# Side-chain swaps in a minibinder against a bacterial immunity protein

The target was an immunity protein from the Klebsiella/Raoultella group, or possibly one domain of it. Its site combined a largely hydrophobic helical surface, bearing two aspartates, with a neighbouring strand and loop.

Target sequence: MSDIELERFKTMLREESIDDLLTALAYKMPLHRLDPLIIRGRTEHITNSELIESFDRLYKAGILMTGENGQVVKGPKWVEPEFVKTEKYFPHPR

Starting binder, 65 residues: MSEDWSPEDRQAYERLKKAEQAPPSERLAMARRVYKEYVKAKGQSFGMTAYIKGMIFKLEKEAAQ

Predicted starting complex, target first:
Amino acid sequence: MSDIELERFKTMLREESIDDLLTALAYKMPLHRLDPLIIRGRTEHITNSELIESFDRLYKAGILMTGENGQVVKGPKWVEPEFVKTEKYFPHPR
Amino acid sequence: MSEDWSPEDRQAYERLKKAEQAPPSERLAMARRVYKEYVKAKGQSFGMTAYIKGMIFKLEKEAAQ
Repeated sequence: MSDIELERFKTMLREESIDDLLTALAYKMPLHRLDPLIIRGRTEHITNSELIESFDRLYKAGILMTGENGQVVKGPKWVEPEFVKTEKYFPHPR
Repeated sequence: MSEDWSPEDRQAYERLKKAEQAPPSERLAMARRVYKEYVKAKGQSFGMTAYIKGMIFKLEKEAAQ
């Protein structure tokens, strides 16, 4: 990953809402890897309760759900966050 | 993790695995008890908390058919 791409990724973690970050990332990587990325990426302290509350909102809304193997997957109401749709940080997201 | 799995995390995982193997009519109640006991034991891992709660959501949907 280039220095420019890394800075854009850090900016994404810092500026986008927790709900949008989980929507975009939680189905792509294990939560134990995602947790420290979000916490270390934010300028303010994020509590476990705030992460859990966001997770609860997304599950109740049907945006995320638990798959057959216990993993987080896209739910039936999953919607691509605006920052992903507009390629705000990465022109060719992977 | 750089930290060992806490005893609370390990216990919650094992209890949730047992709940998944129980008769379908018992699974939701058992999973809810796993969460209650994890909180009572001062379990703090976001990942384990989310895993337990995600399973509870799944089982609630299954119970509603």

All structures were computed rather than measured, and every reported effect rests on a model's assessment of the predicted interface.

The starting binder engaged mainly through its third helix. Its F46 lay among target L31, D35, L51, I52 and F55, while its T49, A50 and K53 continued along target I52, F55 and D56. Farther on, binder G54, F57 and K58 reached target Y59, K60 and T66. Each round applied one or more swaps to the best design so far, the incumbent, and was judged against it.

## 1. S2P+M55R

Incorporating S2P+M55R was predicted to reduce affinity sharply, and the pair was discarded. Binder S2 had made no steady contact, and M55 had only grazed target T66. The variant could not be placed reliably, a loss those sparse contacts did not explain.

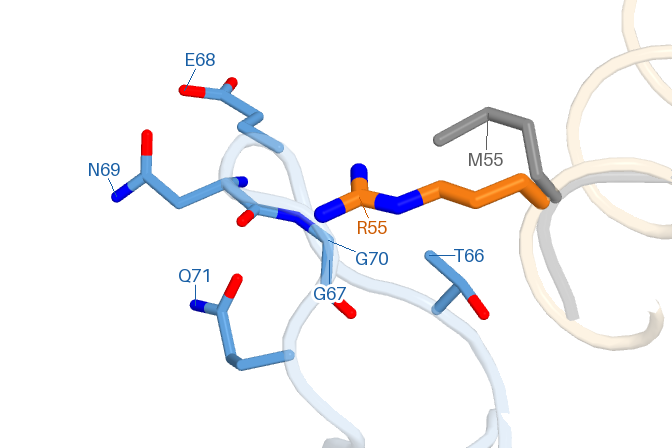
M55R overlaid on the earlier pose near target T66 and G70, with the old side chain gray, the new one orange and target residues blue. Throughout, dashed lines are the polar contacts of just the one model drawn; a bond that most other predictions lack is treated as absent in the text.

## 2. F46Q+K53S

Once F46Q+K53S was introduced, the design became a weaker binder in the prediction, so the incumbent stayed. No dependable pose emerged. Glutamine put a polar amide where binder F46 had met mostly hydrophobic residues, and serine could not reproduce the salt bridge from K53 to target D56. Either change could have been responsible.

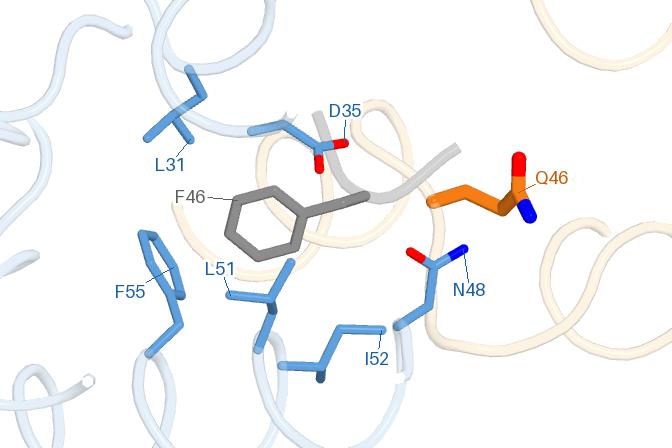
F46Q overlaid on the earlier pose among target L31, D35, L51, I52 and F55.

## 3. Y51L+F57W

The computed verdict on Y51L+F57W was that it destabilized binding, and it was dropped. Binder Y51 had rested against target G70, and F57 against target Y59 and K60. Losing one ring or enlarging the other may have spoiled the fit, although the variant's placement was too uncertain to tell.

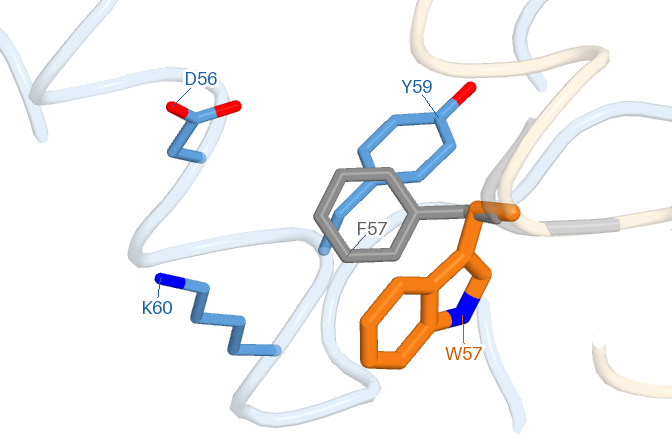
F57W beside target D56, Y59 and K60.

## 4. F57G+K58F

F57G+K58F was expected to weaken the complex greatly and was not kept. The model found no convincing arrangement. Glycine removed the ring lying against target Y59 and K60, and also tends to loosen helices, while phenylalanine replaced a flexible, charged side chain beside target T66.

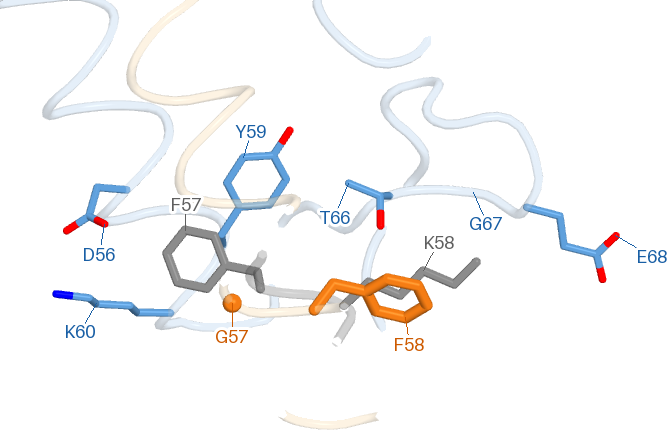
F57G+K58F with target Y59, K60, T66 and E68.

## 5. K53H+K58I

Incorporating K53H+K58I lowered predicted affinity steeply, leaving the incumbent in place. The new contacts could not be assigned. Histidine, shorter than lysine and mostly neutral, probably gave up the salt bridge to target D56, and branched isoleucine may have fitted poorly against target T66.

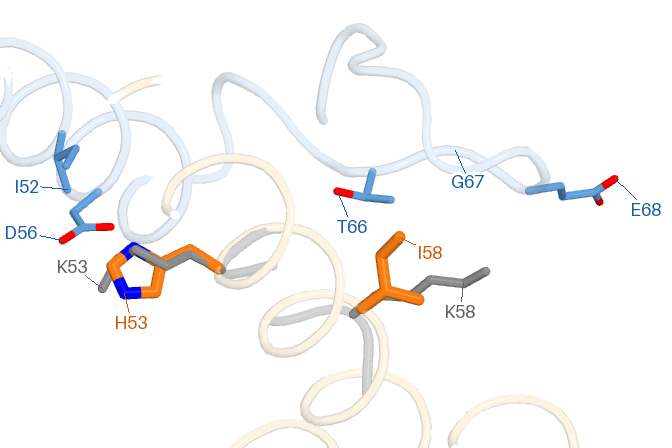
K53H+K58I overlaid on the earlier pose near target I52, D56, T66 and E68.

## 6. F46M+K53H

With F46M+K53H introduced, the modelled binder became much weaker and was set aside. Its position on the target was unresolved. Methionine preserved the hydrophobicity of binder F46 but not its flat ring. Because the salt bridge to target D56 was again at risk, the cost of losing that ring could not be separated out.

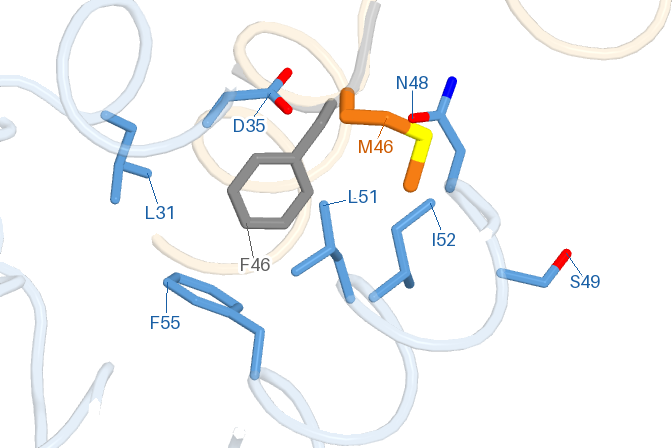
F46M overlaid on the earlier pose among target L31, L51, I52 and F55.

## 7. G54A

G54A was judged strongly destabilizing for predicted binding, and the incumbent stood. Binder G54 had made a backbone hydrogen bond to target T66, and the variant yielded no trustworthy pose. Alanine adds only a methyl group and retains the backbone's bonding groups, so that contact did not explain the loss.

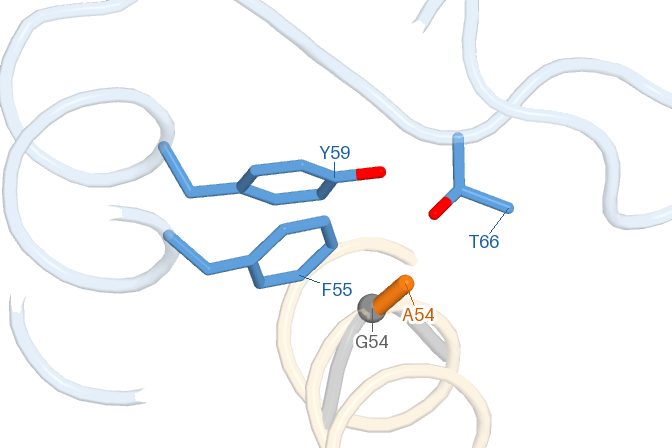
G54A overlaid on the earlier pose near target F55, Y59 and T66.

## 8. S2P+F57Y

S2P+F57Y was expected to strengthen the complex greatly, and the variant became the incumbent. Binder Y57 kept the packing against target Y59 and K60 and added a hydrogen bond to target D56, while binder P2 brushed target H32. A hydroxyl reaching a carboxylate without sacrificing the ring offered a plausible explanation, although neither swap was tested alone.

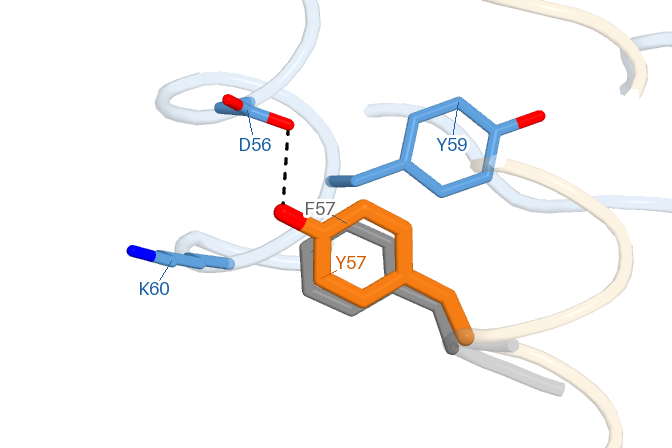
F57Y beside target D56, Y59 and K60.

## 9. Y57M

Incorporating Y57M cut predicted affinity severely, so tyrosine was retained. The variant had no well-defined pose. Methionine offered neither a hydroxyl for target D56 nor a ring for target Y59 and K60, suggesting that one or both features mattered.

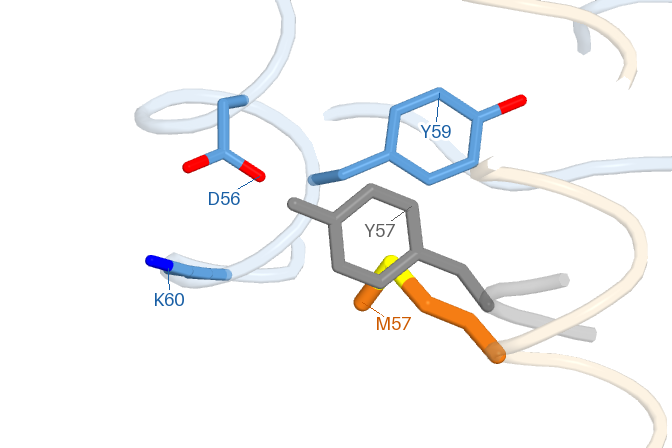
Y57M beside target D56, Y59 and K60.

## 10. F46Y+Y57H

Once F46Y+Y57H was made, the design was predicted to bind far more weakly and was rejected. No reliable complex was obtained. The added hydroxyl at binder position 46 may have been costly to bury near target L22, L51 and F55, and the shorter histidine may have failed to reach target D56.

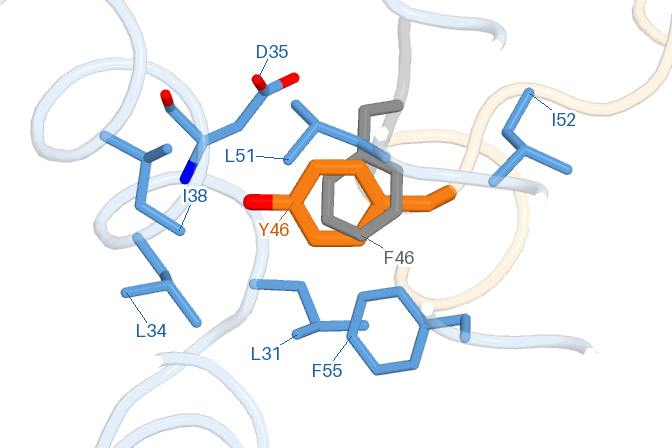
F46Y among target L31, D35, L51, I52 and F55.

## 11. A50L

For A50L, the computed verdict was a large destabilization of binding, and alanine stayed. Binder A50 had sat directly against target F55. Leucine probably demanded more room than this close approach allowed, although there was no secure pose in which to check for crowding.

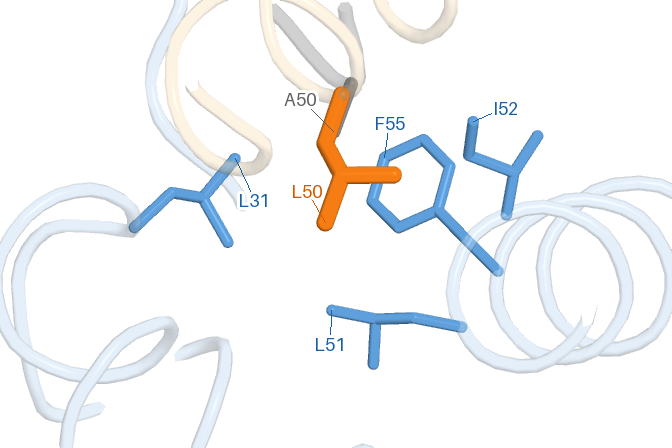
A50L among target L31, L51, I52 and F55.

## 12. M55E

M55E was expected to weaken the complex substantially and was discarded. Binder M55 had made only glancing contact with target T66 and G70, and the variant could not be positioned with confidence. Together with round 1, this hinted that either charge was unwelcome here, for reasons the contacts did not reveal.

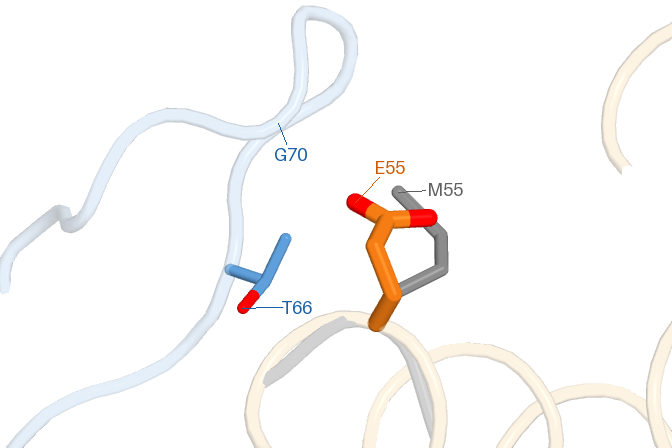
M55E overlaid on the earlier pose near target T66 and G70.

## 13. G54A

Incorporating G54A, now alongside S2P+F57Y, boosted predicted affinity and gave a new incumbent. The backbone hydrogen bond to target T66 persisted. Binder P2 gained packing against target H32, as did binder A50 against target L31, and binder K58 formed a hydrogen bond to the backbone of target E68. Binder Y51 and Y57 lost their packing against target G70 and K60, respectively.

These scattered changes suggested a small reseating of the helix. Since the same swap had fared badly in round 7, its effect evidently depended on the background. Perhaps the bond from binder Y57 to target D56 steadied a pose that could accept the methyl group.

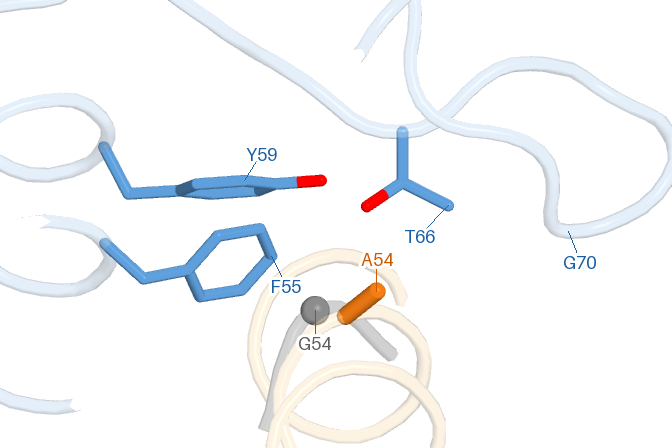
G54A near target F55, Y59, T66 and G70.

## 14. F46W+A50V

With F46W+A50V in place, the modelled binder became much weaker and was not carried forward. Binder W46 kept the backbone hydrogen bond to target D35 and reached target L34, I38 and N48, but lost target I52 and F55. Binder V50 still met target L31 and F55. The added bulk may have displaced the ring from its better partners, with the new contacts failing to compensate.

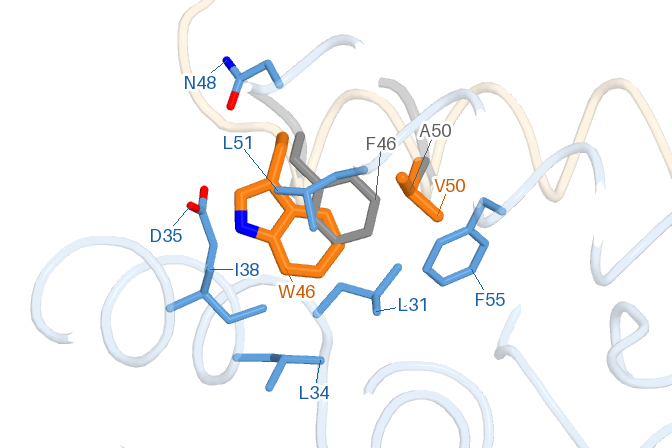
F46W+A50V among target L31, L34, D35, I38 and F55.

## 15. Q44N+Y51T

The computed verdict on Q44N+Y51T was that it stabilized binding, and both swaps entered the incumbent. In the binder's loop, N44 preserved the backbone hydrogen bond to target N48. Binder Y51 had skimmed target L31 and G70, whereas T51 skimmed only L31. Both side chains became smaller, but no new contact accounted for the gain.

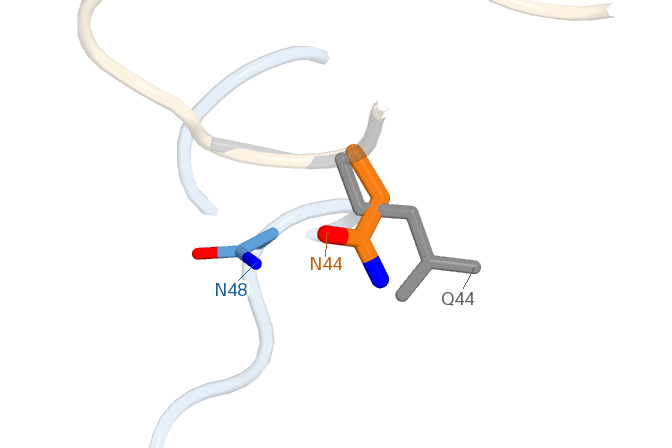
Q44N beside target N48.

## 16. F46M+G47V

F46M+G47V was expected to weaken the complex severely, and the incumbent was retained. Binder F46 and G47 had both made backbone hydrogen bonds to target D35, and the variant lacked a credible pose. Valine may have obstructed that close approach, while methionine again removed the ring from the hydrophobic patch.

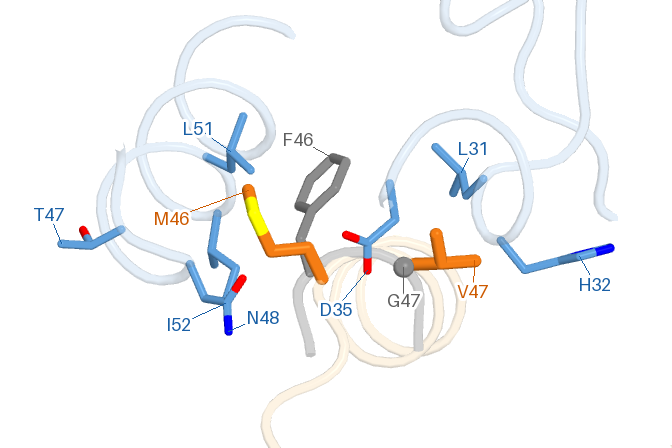
F46M+G47V overlaid on the earlier pose near target L31, D35, L51 and I52.

## The final design and the target's preferences

The best design came from round 15 and carried S2P+Q44N+Y51T+G54A+F57Y. Its interface was modelled with confidence, and its predicted binding was far better than at the start.

Final sequence: MPEDWSPEDRQAYERLKKAEQAPPSERLAMARRVYKEYVKAKGNSFGMTATIKAMIYKLEKEAAQ

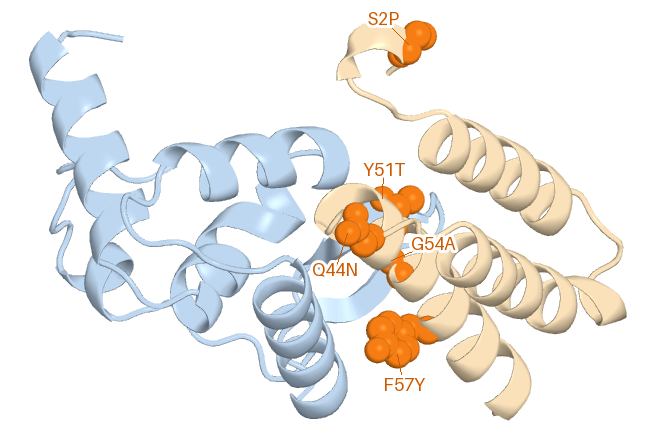
The final complex, with the target pale blue, the binder pale orange and side chains differing from the start as orange spheres.

The predictions favored a binder helix with an aromatic residue toward each end of its contact face: phenylalanine at 46 against target L22, L51, I52 and F55, and tyrosine at 57 against target Y59, hydrogen-bonded to target D56. The preferred design also kept lysines at 53 and 58, for a salt bridge to target D56 and a hydrogen bond to the backbone of target E68. Binder positions 46, 53 and 58, however, were changed only in paired swaps.

Small binder residues were favored where the chains came close: glycine at 47 beside target D35, alanine at 50 against target L31 and F55, and alanine at 54 beside target T66, the last only once S2P+F57Y was present. The shorter N44 and T51 were favored as a pair. The predictions disfavored designs that replaced binder F46 or either interface lysine, enlarged position 47 or 50, charged position 55, or removed the ring at 57.